Student: The target is the N-terminal domain-containing type II secretion protein GspE from unclassified Elusimicrobiota, possibly just one domain of it: MPDEICAVLFYAGLLDKDRLKSAQDTAARDGLPQNRIPQVIVDSGWATRDAVLQALAKAWYIPVGAAPAPGTPRSEFLSLDLCRKRFVLPLSSDGRRLRVACAEPLDAMAINEIRQLTGLEVEPVLLLAGEIAAALE

The starting design is a 90-residue minibinder: SLEEQIERLEKELEEAKEKVIELHKGHPNSMSDLLVRQVGGIETIIKAYFKGGDFSDKEKQEYLDLIGKKIDKLKENIKNYIEEVKEAEQ

The predicted pose of the binder on its target:
Amino acid sequence: MPDEICAVLFYAGLLDKDRLKSAQDTAARDGLPQNRIPQVIVDSGWATRDAVLQALAKAWYIPVGAAPAPGTPRSEFLSLDLCRKRFVLPLSSDGRRLRVACAEPLDAMAINEIRQLTGLEVEPVLLLAGEIAAALE
Amino acid sequence: SLEEQIERLEKELEEAKEKVIELHKGHPNSMSDLLVRQVGGIETIIKAYFKGGDFSDKEKQEYLDLIGKKIDKLKENIKNYIEEVKEAEQ
Repeated sequence: MPDEICAVLFYAGLLDKDRLKSAQDTAARDGLPQNRIPQVIVDSGWATRDAVLQALAKAWYIPVGAAPAPGTPRSEFLSLDLCRKRFVLPLSSDGRRLRVACAEPLDAMAINEIRQLTGLEVEPVLLLAGEIAAALE
Repeated sequence: SLEEQIERLEKELEEAKEKVIELHKGHPNSMSDLLVRQVGGIETIIKAYFKGGDFSDKEKQEYLDLIGKKIDKLKENIKNYIEEVKEAEQ
């Protein structure tokens, strides 16, 4: 999954090889998982949050999610442990589809696990892993 | 050669892509959507690293190994989805 993220950002011109290495080193030094690379890029000032998320959204044909409001209901559909493990945040349902904020929307195991547990099809939207983690605190 | 290796992987990806398109047309759901995204993800890796121009032959060899593993995983996911569709039709 980080490989697809890095390739999209590199192809879009938001990242070069030196900056990728620097971001990976920063994440490792700070004990952050590799799915935090986009956040490190934004925090380093190399691209805006919106530029990063729009590049990924365009590549994967999914929308960028809105920042979650305080008190967004989430425990109705998925356990907190699963959400933290998979970097997902359920947002809403129409009874057939579950709208889920995802940091790793290409993760087939995560998406299928949600389908199996809820009986709903998953409609992903993009948020940064750090944004999802913060919302789950 | 690197060109022959990437051409072989591109052929494997195209075969998998055709299967994903068929499944997505016949049995659309969030898993078929995900398979389409995984094909696009691998296509982007190829474009970024083999058509972008700045990578050494050593770096390209490492990316060939990566691409091969991702195509194998995609094929596994396709097989699992075909089984899901068969079970739903029973």

Where do they meet?

Tutor: The binder's second helix lies across the target from Glu121 and Arg115, past Ile111 and Trp60, to Ala7 and Tyr11. The following loop and third helix add contacts. All structures and outcomes here are computed rather than measured, so every verdict on binding is a prediction. Each candidate is compared with the parent sequence, the best design so far.

Student: In the third helix, binder Lys70 forms salt bridges with target Asp3 and Glu4. Would you tag K70I better, worse or a tie?

Tutor: A predicted tie, so the parent sequence stays. Isoleucine only grazes target Glu4. New contacts from binder Thr44 and Ala48 to target Tyr11 may offset the lost charge pairs.

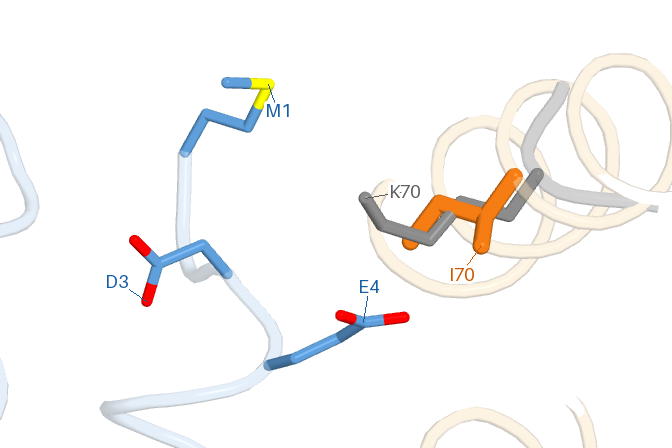
K70I near target Asp3 and Glu4, with the old side chain gray, the new one orange and target residues blue. Dashes in these pictures mark polar contacts in a single prediction; a bond that most other predictions lack is treated as absent in the text.

Student: In the second helix, binder Leu34 packs against target Leu106, Ala108 and Ile111. How does L34I change predicted affinity?

Tutor: It falls. Isoleucine keeps target Ala108 and Ile111 but loses Leu106. Branching next to the backbone may fit this hydrophobic patch less well.

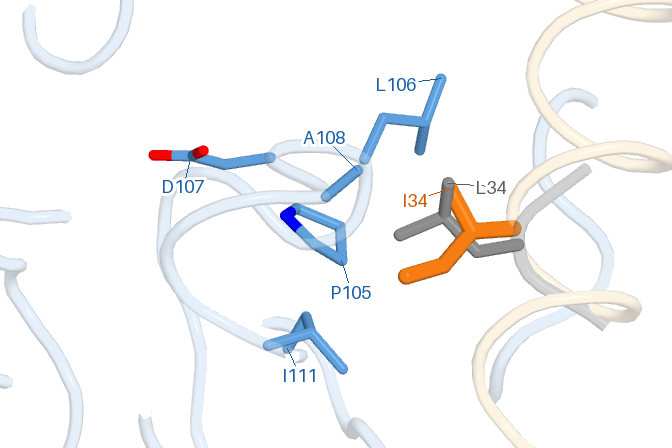
L34I beside target Leu106, Ala108 and Ile111.

Student: Binder Ser30, early in that helix, hydrogen-bonds to target Arg115, Glu121 and the Val122 backbone. What does S30I do to recognition?

Tutor: Predicted recognition suffers badly. Isoleucine rests against target Ile111 and Pro124, and the hydrogen bonds vanish. With no hydroxyl, it probably leaves the polar edge of the target's strand unsatisfied.

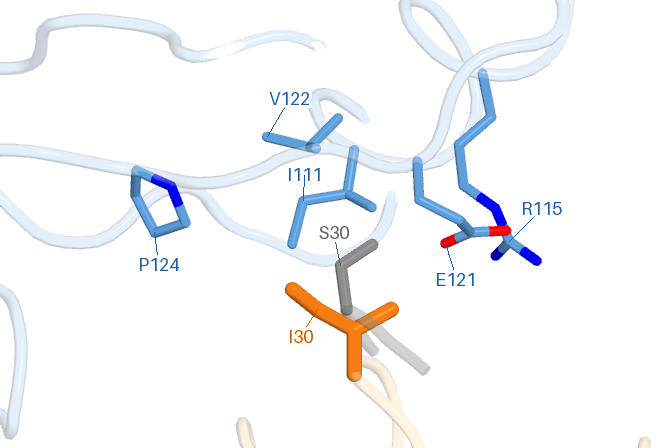
S30I among target Ile111, Arg115, Glu121, Val122 and Pro124.

Student: Farther along, binder Thr44 touches target Ala7 and Val8. Which tag does T44I get?

Tutor: A tie in the model. Isoleucine keeps both and adds target Tyr11 and Ala59. This nonpolar surface seems to accept either residue without rewarding the extra contact.

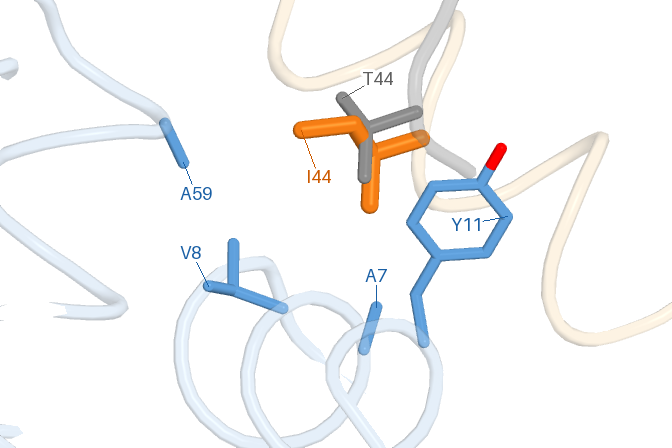
T44I with target Ala7, Val8, Tyr11 and Ala59.

Student: Back at binder Ser30, with its hydrogen bonds to target Arg115, Glu121 and Val122, describe the effect of S30K on affinity.

Tutor: Predicted affinity falls steeply. Lysine merely brushes target Glu121, Val122 and Pro124, forming no salt bridge. Taken with isoleucine, this suggests that the site needs a short hydrogen-bonding group, which an opposite charge on a long chain cannot replace.

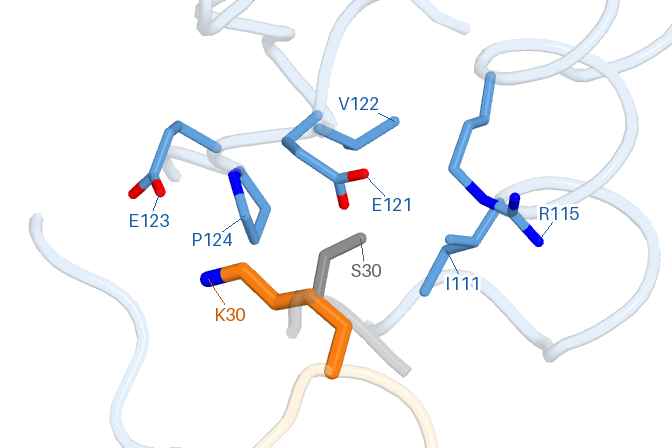
S30K near target Arg115, Glu121, Val122 and Pro124.

Student: Binder Asn29, in the loop just before, leans on target Glu121. Could you help me understand how N29H affects recognition?

Tutor: It is predicted to suffer greatly. Histidine still touches target Glu121, and binder Arg37 gains target Pro124, so the contacts do not explain the drop.

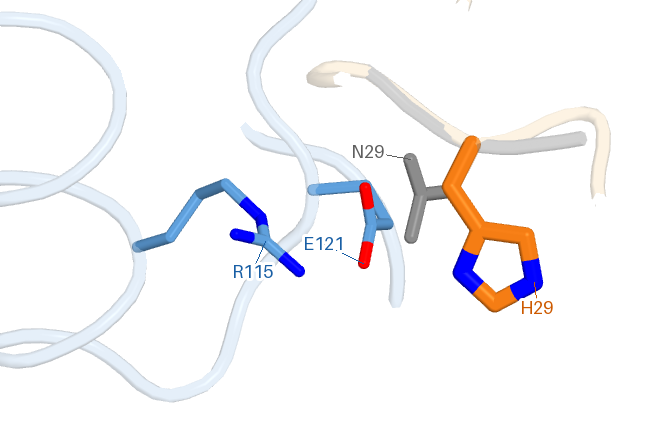
N29H near target Arg115 and Glu121.

Student: Late in the second helix, binder Tyr49 lies against target Ala7 and Phe10. Is Y49Q better, worse or tied?

Tutor: Tied, as predicted, though the binder shifts position. Glutamine hardly reaches target Tyr11. Binder Arg37 loses its hydrogen bond to target Trp60, while binder Gly41 gains a backbone bond to target Ala59, so losses and gains may balance.

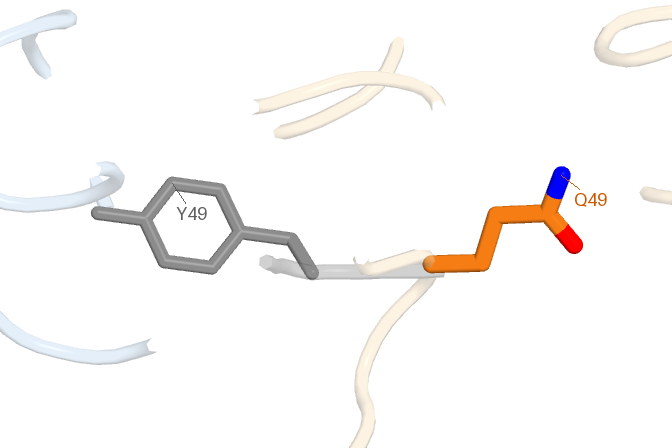
Y49Q with the old binder laid onto the new pose and no target residue close enough to draw.

Student: Binder Met31, near the start of that helix, contacts target Asn112 and Arg115. What happens to affinity with M31L?

Tutor: Predicted affinity drops. Leucine keeps both partners, but binder Asn29 and Tyr49 lose target Glu121 and Phe10, respectively. Methionine's flexible, unbranched chain may seat the helix better.

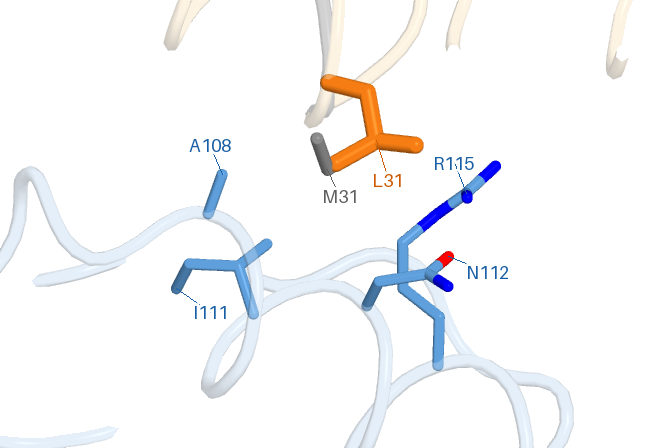
M31L beside target Asn112 and Arg115.

Student: And M31D, at that same spot against target Asn112 and Arg115? How does recognition fare?

Tutor: It suffers in the prediction. Aspartate forms a salt bridge with target Arg115, but binder Ser30 loses its hydrogen bond to that arginine. The charge pair apparently cannot make up for methionine's packing.

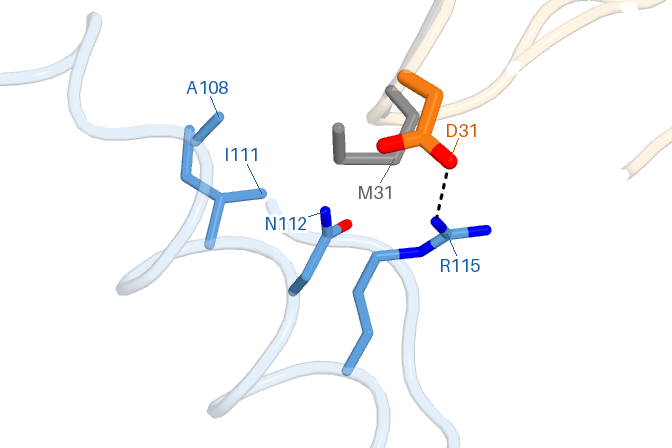
M31D beside target Asn112 and Arg115.

Student: Midway along the helix, binder Arg37 hydrogen-bonds to the target's Trp60 backbone and touches Trp60, Ile62 and Leu106. Your tag for R37H?

Tutor: Better in the model, so this candidate becomes the parent sequence. Histidine nestles against target Ile62 and Pro105. Binder Val36 gains target Tyr61 and binder Asp33 pairs with target Arg97, although binder Ser30 loses its bond to target Arg115. A compact ring probably suits this largely nonpolar spot better than a long, charged chain.

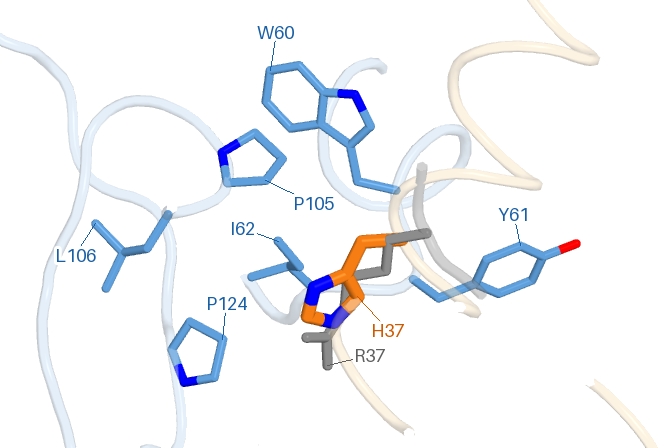
R37H among target Trp60, Ile62, Pro105 and Leu106.

Student: In this parent sequence, binder Leu66 of the third helix touches target Pro2 and Asp3. How does affinity respond to L66W?

Tutor: Predicted affinity holds steady. Tryptophan adds target Glu4, and binder Tyr49 hydrogen-bonds to the target's Asp3 backbone. The target's N-terminus seems to have room for a large ring but little to offer it.

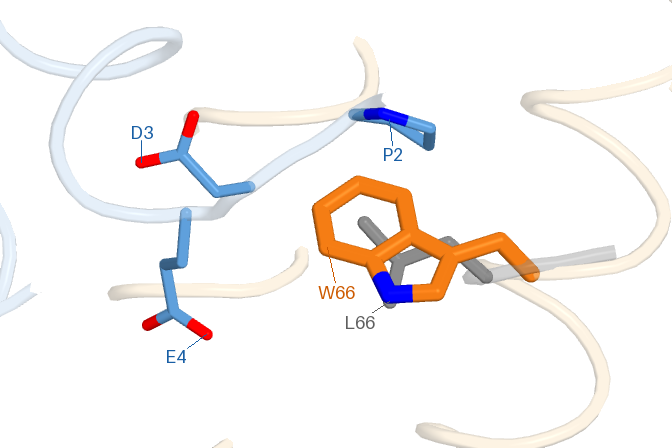
L66W beside target Pro2, Asp3 and Glu4.

Student: In the second helix, binder Ile45 sits against target Glu4 and Ala7. What does I45V mean for recognition?

Tutor: Predicted recognition improves, and I45V joins R37H in the parent sequence. Valine keeps both contacts. Binder Gly41 gains a backbone hydrogen bond to target Ala59, and binder Lys51 bonds to the target's Phe10 backbone. One carbon fewer may let the helix settle closer.

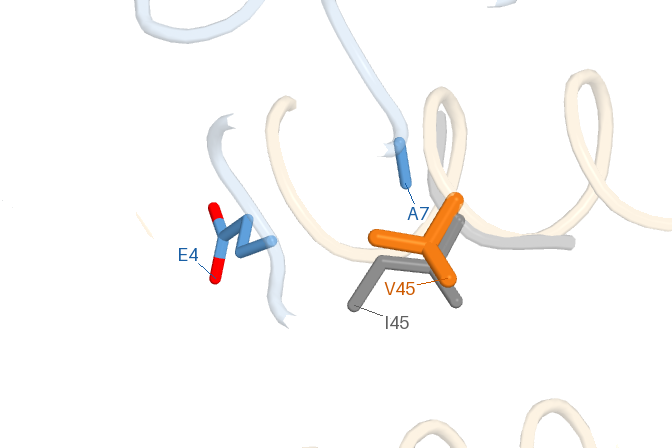
I45V against target Glu4 and Ala7.

Student: In the following loop, binder Asp54 holds target Lys17 through a salt bridge and a backbone hydrogen bond. How would you tag D54Y?

Tutor: As a predicted tie. Tyrosine only skims target Phe10 and Lys17, but binder Glu59 takes up a salt bridge with that lysine, which may compensate.

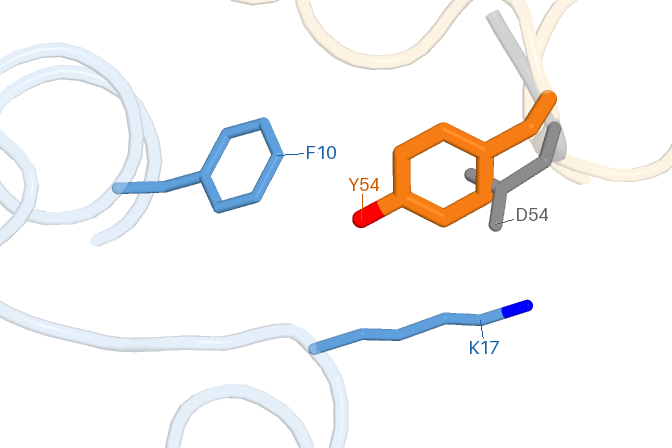
D54Y near target Phe10 and Lys17.

Student: Binder Lys70 now contacts and pairs with target Glu4. Describe the change in affinity with K70F.

Tutor: Predicted affinity falls sharply. Phenylalanine touches target Glu4 without pairing, and the hydrogen bonds from binder Gly41 and Lys51 disappear. Isoleucine was tolerated in an earlier parent sequence, so lost charge alone is a doubtful explanation. The rigid ring may disturb how the binder sits.

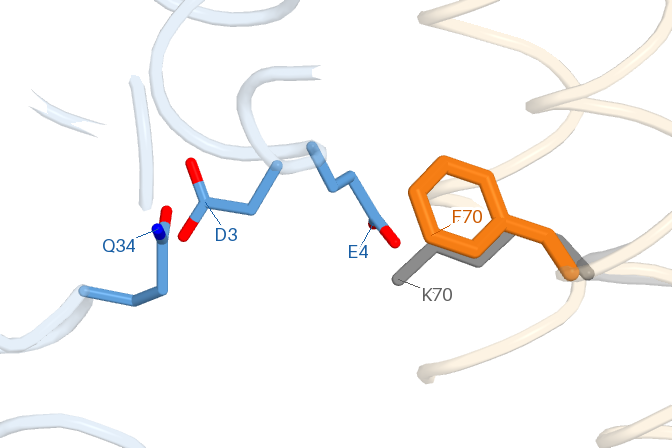
K70F near target Asp3, Glu4 and Gln34.

Student: Binder Glu59, in the third helix, makes only glancing contact with target Lys17. I wonder how E59Q affects recognition.

Tutor: Modelled recognition suffers. Glutamine makes no lasting target contact, and the binder's Gly41 and Lys51 bonds go again. Attraction to target Lys17 may help even without a steady salt bridge, though that is uncertain.

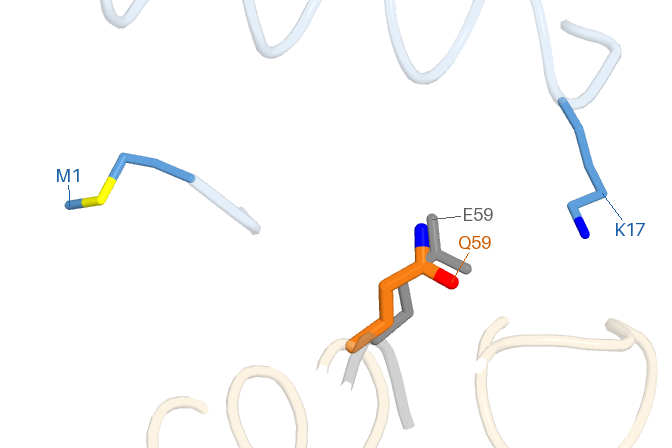
E59Q with target Met1 and Lys17.

Student: Binder Val45 touches target Glu4 and Ala7. Better, worse or tie for V45T?

Tutor: The prediction is a tie, so valine stays. Threonine keeps only target Ala7, and binder Lys70 loses its salt bridge to target Glu4. Threonine is about valine's size, which suggests that size matters more than polarity here.

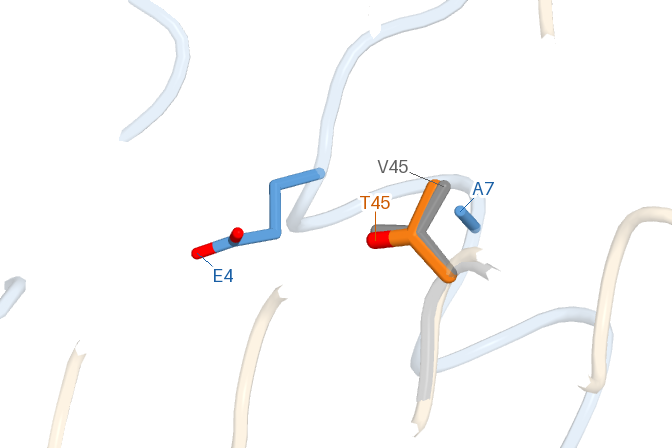
V45T near target Glu4 and Ala7.

Student: Binder Leu34 now rests on target Ala108 and Ile111. What does L34A do to affinity?

Tutor: Predicted affinity holds steady. Alanine scarcely reaches target Leu106 and Ile111, while binder Met31 gains target Asn112. Isoleucine's earlier penalty may therefore reflect awkward shape more than lost packing, although the parent sequences differ.

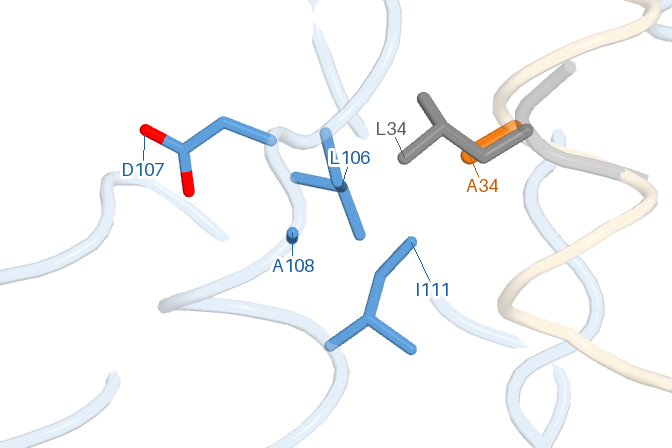
L34A near target Leu106, Ala108 and Ile111.

Student: Binder Glu62, in the third helix, lies against target Met1 and Pro2. Does E62Q alter recognition?

Tutor: Predicted recognition looks essentially the same. Glutamine keeps both contacts, so the charge seems dispensable there.

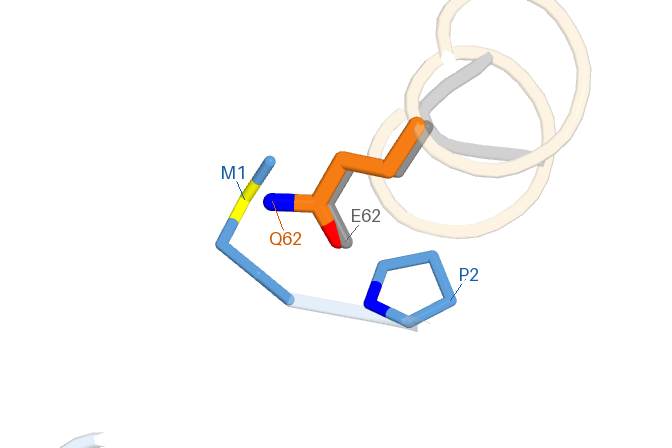
E62Q beside target Met1 and Pro2.

Student: Binder Met31 now packs against target Ala108 and Ile111. Which tag fits M31W?

Tutor: Worse, by prediction. Tryptophan touches target Ala108 and hydrogen-bonds to Asn112, but leaves Ile111. Binder His37, Gly41 and Lys51 lose hydrogen bonds to the backbones of target Trp60, Ala59 and Phe10, respectively. The bulky ring probably displaces the helix, again pointing to methionine's adaptable shape.

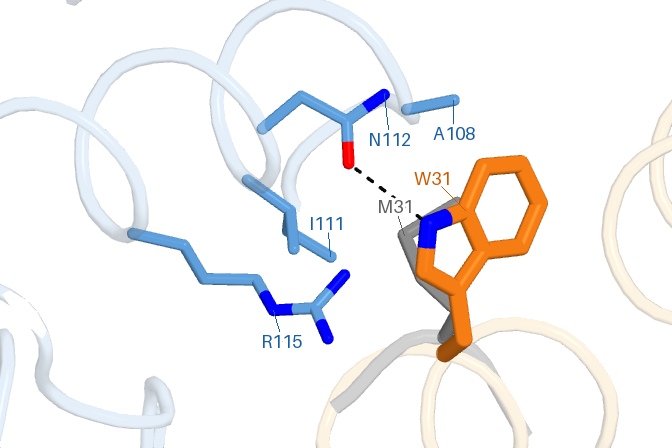
M31W among target Ala108, Ile111, Asn112 and Arg115.

Student: Which design comes out best overall?

Tutor: The one carrying R37H and I45V, predicted to bind far better than the start, with a confidently modelled interface: SLEEQIERLEKELEEAKEKVIELHKGHPNSMSDLLVHQVGGIETVIKAYFKGGDFSDKEKQEYLDLIGKKIDKLKENIKNYIEEVKEAEQ

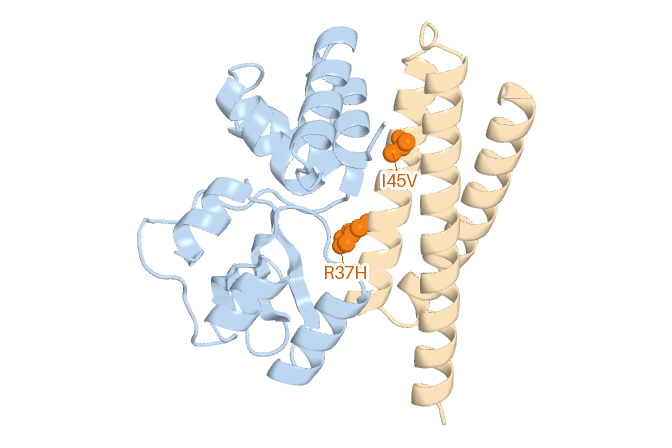
The final complex, with the target pale blue, the binder pale orange and the side chains that differ from the start as orange spheres.

Student: So what does this target want from a binder?

Tutor: The predictions favor a closely seated second helix. At one end, they favor binder Asn29 and a small hydrogen-bonding Ser30 at target Glu121 and Val122, then flexible Met31 against target Ala108 and Ile111. In the middle, compact His37 suits target Ile62 and Pro105. Beyond it, a valine-sized side chain at binder position 45 suits target Ala7, and valine comes with hydrogen bonds from binder Gly41 and Lys51 to the target's backbone. Binder Glu59 is best kept acidic near target Lys17.

Binder positions 44, 49, 54, 62 and 66 each tolerate the replacement tried. The predictions disfavor histidine at 29, isoleucine or lysine at 30, leucine, aspartate or tryptophan at 31, isoleucine at 34 and phenylalanine at 70. Both predicted gains come from smaller side chains, while added bulk brings none.